# Antibody mutations against a bacterial DUF4258 domain-containing protein

Target: MKAPKLGRQELLNRVSLALTTGEYRILPHARQRCSERDVSLPDIEVVLEQGHHVPRRDRYDERLFNWSYCFEGQSVDGMPLRVIVAFEGWMLVVTVVRLGGGLEG

Starting antibody, each chain numbered sequentially: VH: EVQLVESGGDLVKPGGSLKLSCAASRFDPDIVLASWVRQTPDKRLEWVATINVVEGKIYYPDSVKGRFTISRDNAKNTLYLQMSSLRSEDTAMYYCARVARPHKFYWGQGTSVTVSS VL: DVVMTQTPLSLPVSLGDQASISCRSSQSLDNEDSSTLLHWYLQKPGQSPKVLMYKVSKRYSGVSDRFSGSGSGTDFTLKISRVEAEDLGVYFCSQAQQGPETFGAGTKLELK

In silico complex, binder last:
């Protein structure tokens, strides 16, 4: 049985809370993606703070037994990024995708 | 913009109680943290209570734990600080503060509490 | 608790001077996974404190680019490239990295 999907206001507030308190983690393969794409922590944060939620790309993640949520926006230097987050107590950055480089899913 | 106005500060004797209020000018659905911070007469700042509005978690430093209680009334857009067993070292200007998405930090003007014989 | 030590406690300046304020924490504020929650506040005479800088180096909305913040680990600095009259007041650093949130004692920026 699937966990319920967060509503938009709760989702945005949970993201903002995590960024305010520092209660989030970048998962290992998301960290690897950042290294490969020259994406920094500030780039992830600005997308989550100033970008937009893309509900059609939200997915139930069977490994987490919970929903992941898609945010898109621009990095500090204007690079278009997609940031996928989930929640397990803390906010988890599950993956990061650099858009426009042929890796867009 | 949201404006925060504190009230309820007074002169009280040691061992007394006081309830502070912090009214917001409008409801803000983006608020994620609400706090009380005090400034003692030597101008030092000390955090004294926080409520995580998203999860409902409440935190106090050891200096006030068991004596102070933070609460809020969403219908009135008001944050409260109930203070009991007051001591002379609780004398301060008490500010309410809020953090809202996407990076909005609000402070009120403060309300003065004096604890003196 | 993390102790925040500011130097100097008083900083007399002339208008147009460069100013530099130091904040040192008793423990490292570095975080592998997230931004460092080191913030700066300015309290002008007769006013409440207001956030000036957050997460070490980010300027709050409406804050002049004459202000810059830097640092890592235990050592953090706020710089003002040219002091103006509106900059006078007391500057506080704070950390929210480790509970409880704690503040420095303040640095008073004042005219000579």
């Amino acid at each position: 049985m699937k966990a319920p999907k967060l509503g938009r206001q709760e989702l945005l507030n949970r993201v903002s809370l995590a960024l305010t308190t520092g209660e989030y983690r970048i998962l290992p393969h998301a960290r690897q993606r950042c290294s490969e794409r020259d994406v920094s922590l500030p780039d992830i944060e600005v997308v989550l703070e100033q970008g937009h939620h893309v509900p059609r790309r939200d997915r139930y993640d069977e490994r987490l037994f919970n929903w992941s949520y898609c945010f898109e926006g621009q990095s500090v230097d204007g690079m278009p990024l997609r940031v996928i987050v989930a929640f397990e107590g803390w906010m988890l950055v599950v993956t990061v995708v650099r858009l426009g480089g042929g890796l867009e899913g | 913009e949201v404006q925060l106005v504190e009230s309820g500060g007074d002169l009280v004797k040691p061992g007394g109680s006081l309830k502070l209020s912090c009214a917001a000018s409008r409801f803000d659905p983006d608020i994620v943290l609400a706090s009380w911070v005090r400034q003692t007469p030597d101008k030092r700042l000390e955090w004294v209570a926080t409520i995580n509005v998203v999860e409902g978690k409440i935190y106090y430093p050891d200096s006030v734990k068991g004596r102070f209680t933070i609460s809020r009334d969403n219908a009135k857009n008001t944050l409260y600080l109930q203070m009991s067993s007051l001591r002379s070292e609780d004398t301060a200007m008490y500010y309410c503060a809020r953090v809202a998405r996407p990076h909005k930090f609000y402070w009120g003007q403060g309300t003065s509490v004096t604890v003196s014989s | 608790d993390v102790v925040m030590t500011q130097t100097p406690l008083s900083l007399p300046v002339s208008l147009g001077d460069q100013a530099s304020i130091s904040c040192r924490s008793s423990q490292s504020l570095d975080n592998e996974d997230s931004s460092t929650l080191l913030h700066w506040y300015l309290q002008k005479p007769g006013q409440s404190p207001k956030v000036l800088m957050y997460k070490v180096s980010k300027r709050y909305s409406g804050v002049s680019d004459r202000f810059s913040g830097s640092g890592s680990g235990t050592d953090f600095t706020l710089k003002i490239s040219r002091v103006e009259a509106e900059d006078l007041g007391v500057y506080f650093c704070s950390q929210a990295q480790q509970g409880p949130e704690t503040f420095g004692a303040g640095t008073k920026l004042e005219l000579k």

All structures and binding outcomes here come from computation, not measurement.

## What does VH Asp30Asn do to the starting design?

It is predicted to be tolerated, with little change. Either side chain at this CDR-H1 position hydrogen-bonds to target Gln9, so the charge seems dispensable, although VH Val99 loses contact with target Thr20. The starting design remains the reference.

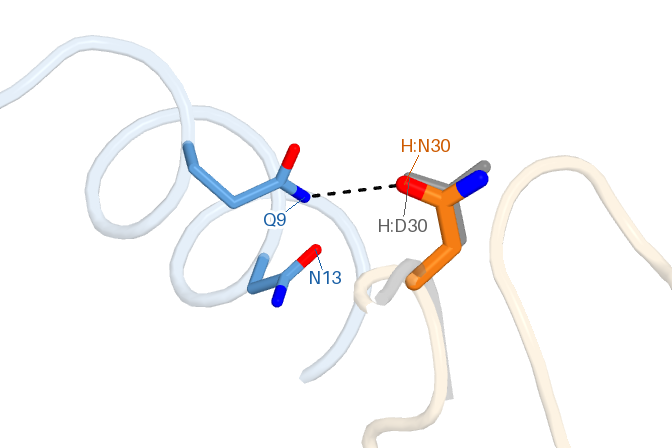
VH Asp30Asn near target Gln9 and Asn13, with the old side chain gray, the new one orange and target residues blue. Throughout, dashed lines are the polar contacts of just the one model drawn; the description keeps to bonds found in a majority of the models.

## How does VH Glu55Asp with VL Ser34Leu/Lys55Thr fare?

The modelled interaction gets much weaker, and no reliable bound structure emerges. In the reference, VH Glu55 pairs with target Arg14, VL Lys55 pairs with target Glu45, and VL Ser34 hydrogen-bonds to the target's Gly22 backbone. Shorter reach, lost charge or added bulk could each be responsible.

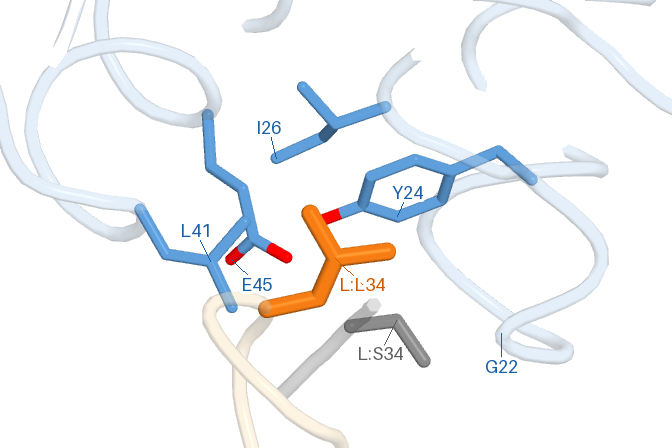
VL Ser34Leu, overlaid on the reference pose, near target Gly22, Tyr24 and Glu45.

## What happens with VL Asp33Ile/Ser34Ile?

This mutant is predicted to be severely damaging, leaving its placement uncertain. Isoleucines in CDR-L1 can supply neither Asp33's salt bridge to target Arg31 nor Ser34's hydrogen bond, which may explain the loss.

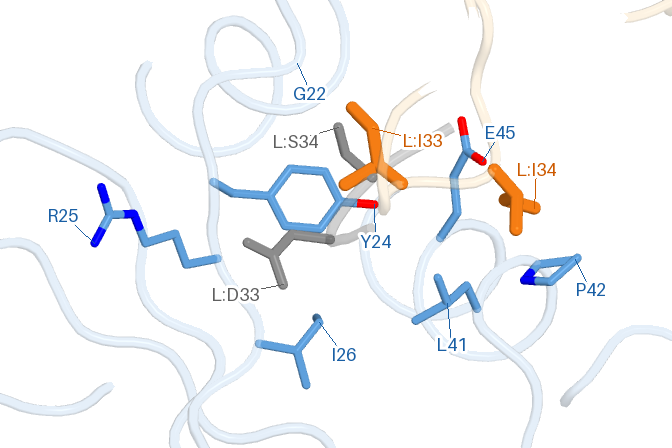
VL Asp33Ile/Ser34Ile near target Gly22, Tyr24, Arg25 and Ile26.

## What about VH Val32Tyr with VL Leu37Asn/Lys55Arg?

Predicted binding is greatly impaired, with no dependable pose. VH Val32 normally rests against target Asn13 and Leu17, and VL Leu37 against target Thr21. Tyrosine may crowd that helix, asparagine gives up nonpolar surface, and arginine reshapes the charge facing target Glu45. Their effects cannot be separated.

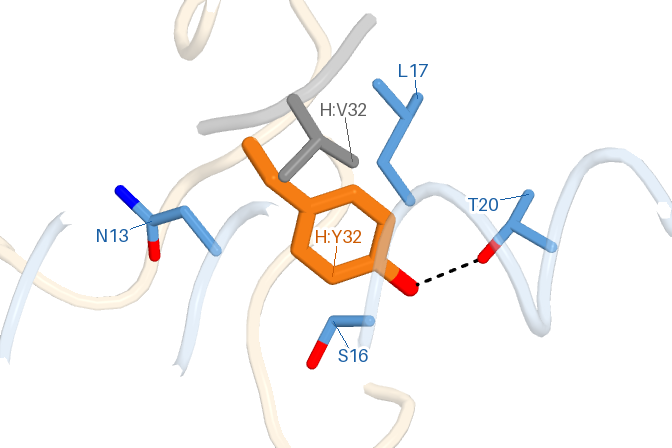
VH Val32Tyr near target Asn13, Ser16, Leu17 and Thr20.

## Where does VH Pro29Met/Val54Phe lead?

To a far weaker modelled interaction and no convincing complex. VH Pro29's backbone hydrogen-bonds to target Gln9 and Asn13, while VH Val54 nestles against target Asn13, Arg14 and Leu17. Methionine might loosen CDR-H1, or phenylalanine might not fit.

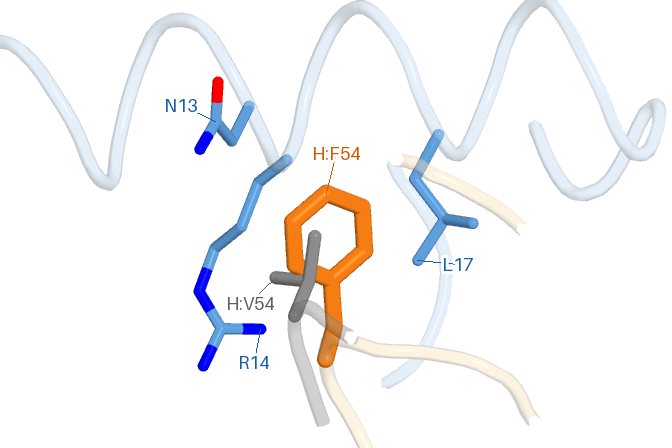
VH Val54Phe, overlaid on the reference pose, near target Asn13, Arg14 and Leu17.

## How does VH Asn52Ser/Arg101Lys with VL Lys55Asn compare?

It is predicted to be very harmful, and the binding arrangement is unresolved. The mutations alter VH Asn52's contact with target Leu17 and VH Arg101's with target Leu12 and Ser16. Asparagine also cannot keep VL Lys55's salt bridge to target Glu45, a plausible but unisolated cause.

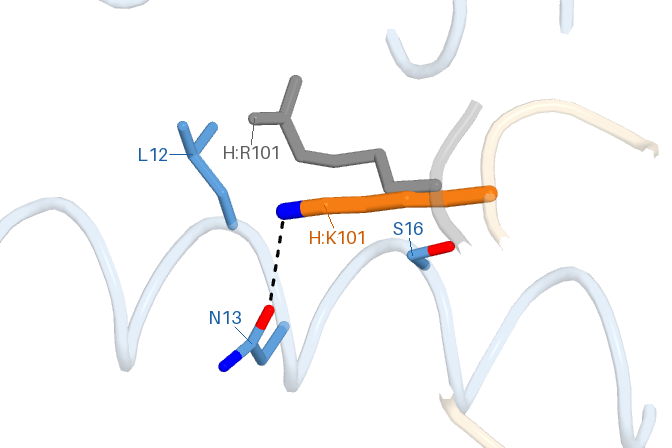
VH Arg101Lys near target Leu12, Asn13 and Ser16.

## What follows from VL Ser34Thr/Gln98Lys?

The modelled interaction gets stronger, and this mutant becomes the reference. VL Thr34 still lies against target Gly22 and Tyr24 but lacks serine's hydrogen bond. Neither residue at VL 98, in CDR-L3, touches the target consistently, so the contacts do not explain the gain.

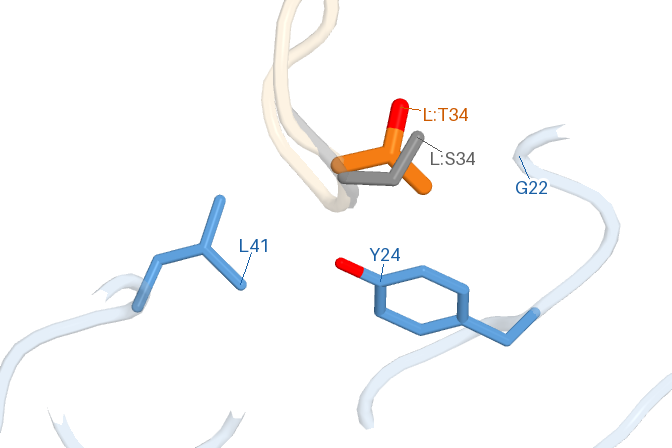
VL Ser34Thr near target Gly22, Tyr24 and Leu41.

## What does VL Leu37Trp do?

It is predicted to impair binding severely, with no trustworthy pose. Leucine sits against target Thr21 at the helix's end, where tryptophan's large rings probably lack room.

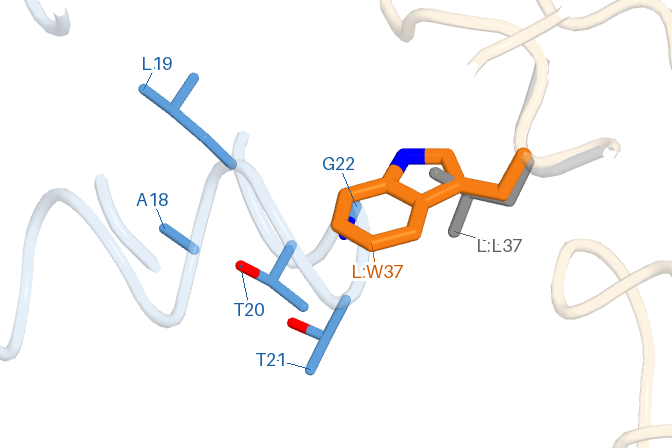
VL Leu37Trp, overlaid on the reference pose, near target Leu19, Thr20, Thr21 and Gly22.

## How does VH Ile31Met turn out?

It is predicted to be harmless but brings no clear gain, so the reference stands. Both side chains only graze target Asn13, suggesting that this CDR-H1 position contributes little directly.

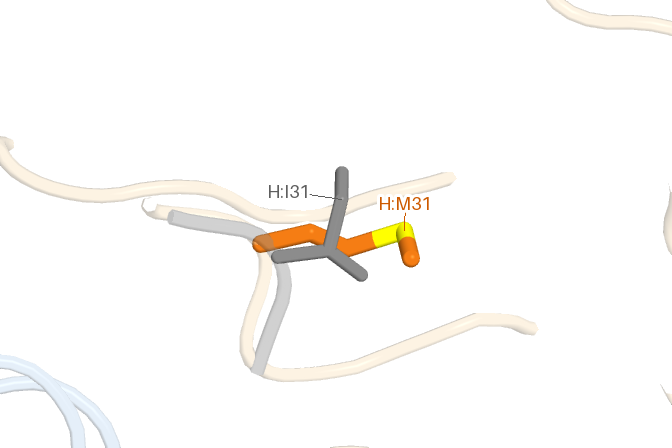
VH Ile31Met, with no target residue close enough to draw.

## What is the effect of VL Asp33Ala?

The modelled interaction gets weaker. Aspartate lies against target Arg25 and pairs with target Arg31, whereas alanine merely brushes target Tyr24, Arg25, Ile26 and Leu41. This lone mutation suggests that the basic patch favors an acidic partner.

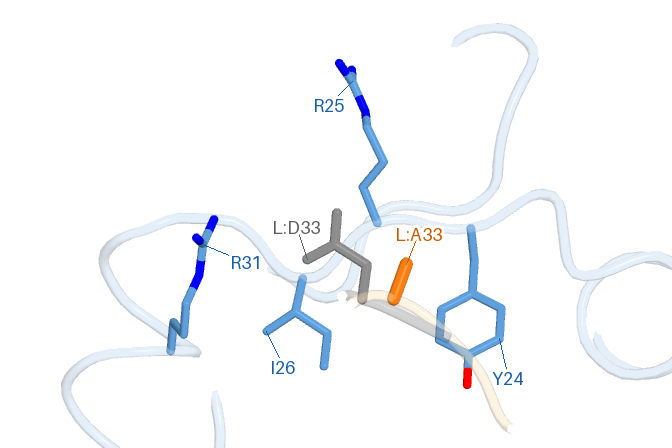
VL Asp33Ala near target Tyr24, Arg25, Ile26 and Arg31.

## What comes of VH Asp30Asn/Pro102Leu/His103Phe?

The combination is predicted to be advantageous and becomes the reference. In CDR-H3, Leu102 reaches target Glu49, which proline did not steadily touch. Phe103 trades histidine's hydrogen bond to that glutamate for packing against target Leu19 and Thr20. VH Asn30 keeps its bond to target Gln9.

Elsewhere, VL Asp33 gains contact with target Ile26, and VL Lys55 loses its hydrogen bond to the target's Leu19 backbone. Since Asp30Asn alone changed little, added nonpolar packing from CDR-H3 is the likelier explanation.

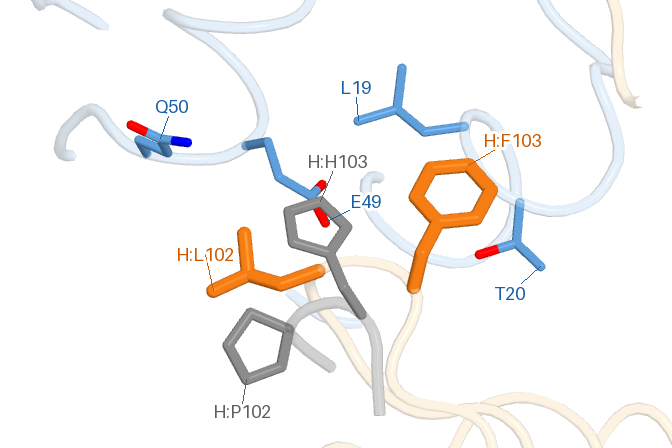
VH Pro102Leu/His103Phe near target Leu19, Thr20, Glu49 and Gln50.

## What does VL Pro100Arg bring?

It is predicted to improve binding, making it the new reference. Neither residue makes a lasting target contact. However, VL Lys98 now forms a backbone-to-backbone hydrogen bond with target Thr21 and rests on target Glu23, while VL Asp33 gains a salt bridge to target Arg25. Replacing proline may let CDR-L3 settle differently.

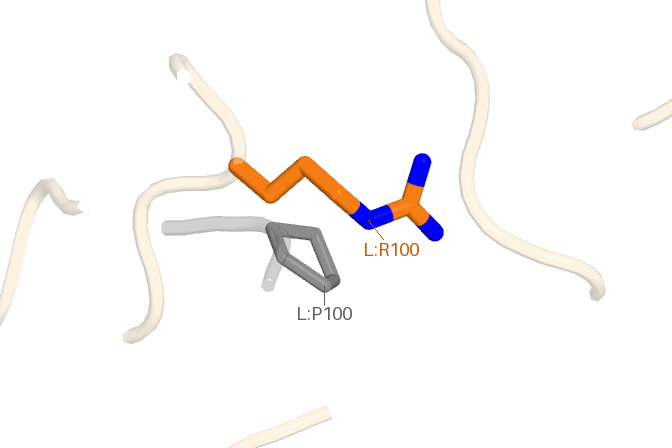
VL Pro100Arg, with no target residue near enough to show.

## How does VH Val32Pro/Leu102Phe perform?

It is predicted to be harmful. VH Pro32 keeps target Ser16 and Leu17 but loses Asn13, and VH Val54 slips off Leu17. VL Asp33's salt bridge to target Arg25 also disappears. VH Phe102 adds target Gln50 to its Glu49 contact, and VH Phe103 reaches Glu49, but these gains apparently cannot compensate.

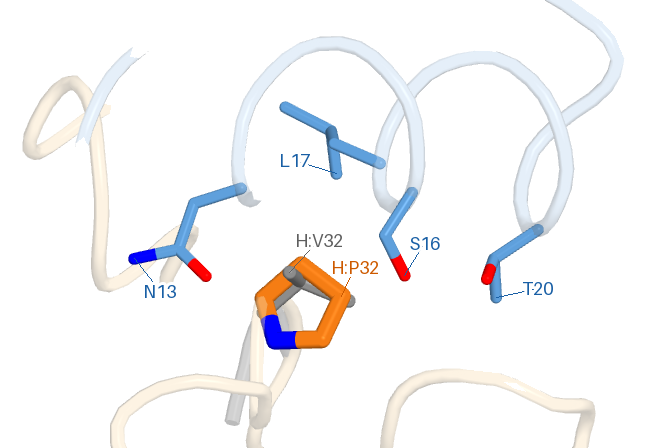
VH Val32Pro near target Asn13, Ser16, Leu17 and Thr20.

## And VH Leu102Tyr?

Predicted binding is essentially unchanged, and the reference is kept. Tyrosine leans on target Glu49 as leucine does, and VH Arg101 picks up target Leu12. An aromatic ring seems acceptable here, hinting that Val32Pro was the previous mutant's liability.

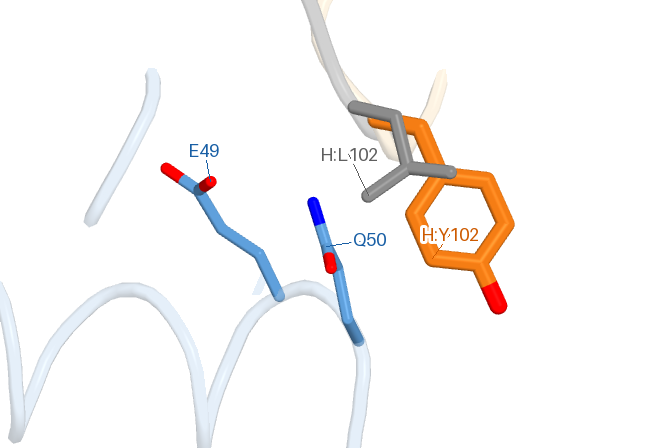
VH Leu102Tyr near target Glu49 and Gln50.

## What results from VL Thr34Tyr/Leu37Ser?

The modelled interaction weakens. VL Tyr34 touches target Gly22 as well as Tyr24, but VL Ser37 gives up target Thr21 and scarcely reaches Thr20. VL Lys55 loses a salt bridge to target Glu49, and VL Asp33 leaves target Ile26. These losses may outweigh new contacts from VH Arg101, VH Phe103 and VL Glu32.

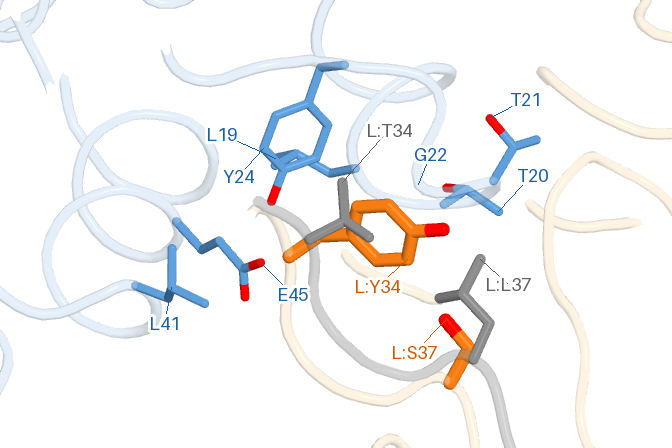
VL Thr34Tyr/Leu37Ser near target Thr20, Thr21, Gly22 and Tyr24.

## What happens with VH Pro29His and VL Leu37Asn?

Together they are predicted to be damaging. VH His29 keeps proline's backbone bonds and adds packing on target Gln9. VL Asn37 swaps packing on target Thr21 for a hydrogen bond to the Thr20 backbone. Despite some gains elsewhere, the salt bridges from VL Asp33 to target Arg25 and VL Lys55 to target Glu49 vanish. Losing leucine is again a suspect, though unproven.

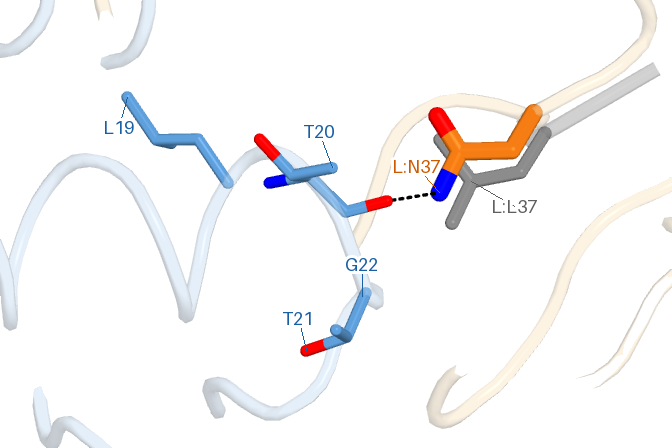
VL Leu37Asn near target Leu19, Thr20, Thr21 and Gly22.

## Which design comes out best?

The best carries VH Asp30Asn/Pro102Leu/His103Phe and VL Ser34Thr/Gln98Lys/Pro100Arg. It is predicted to bind far better than the start, with a confidently modelled interface.

Its sequences: VH: EVQLVESGGDLVKPGGSLKLSCAASRFDPNIVLASWVRQTPDKRLEWVATINVVEGKIYYPDSVKGRFTISRDNAKNTLYLQMSSLRSEDTAMYYCARVARLFKFYWGQGTSVTVSS VL: DVVMTQTPLSLPVSLGDQASISCRSSQSLDNEDTSTLLHWYLQKPGQSPKVLMYKVSKRYSGVSDRFSGSGSGTDFTLKISRVEAEDLGVYFCSQAQKGRETFGAGTKLELK

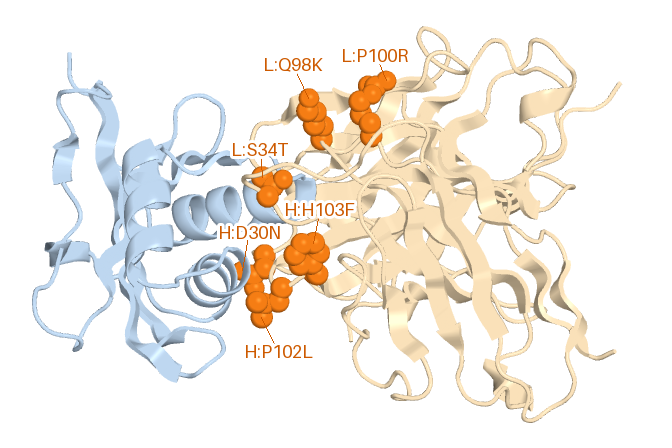
The final complex, with the target pale blue, the antibody pale orange and side chains differing from the start as orange spheres.

## What does this target want from a binder?

The predictions favor nonpolar side chains of moderate size along the target helix from Asn13 to Thr21: VH Val32, Leu33 and Val54, and VL Leu37. Every mutant replacing that VL leucine fares worse, though only tryptophan is tested alone. CDR-H3 accommodates more bulk, with Phe103 on target Thr20 and leucine or tyrosine at VH 102 against target Glu49.

Around this core, they favor complementary charges: VL Asp33 facing target Arg25 and Arg31, VL Lys55 facing target Glu45 and Glu49, and VH Glu55 facing target Arg14. Only Asp33's contribution is tested in isolation. VH 30 accepts aspartate or asparagine as a hydrogen-bond partner for target Gln9, and arginine is preferred to proline at VL 100, probably for loop shape.

The models argue against removing VL Asp33's charge or putting tryptophan at VL 37. Less certainly, they discourage polar residues at VL 37, replacing VL Lys55 or VH Val32, and bulky side chains at VH 54 or VL 34, where the smaller serine and threonine both fit.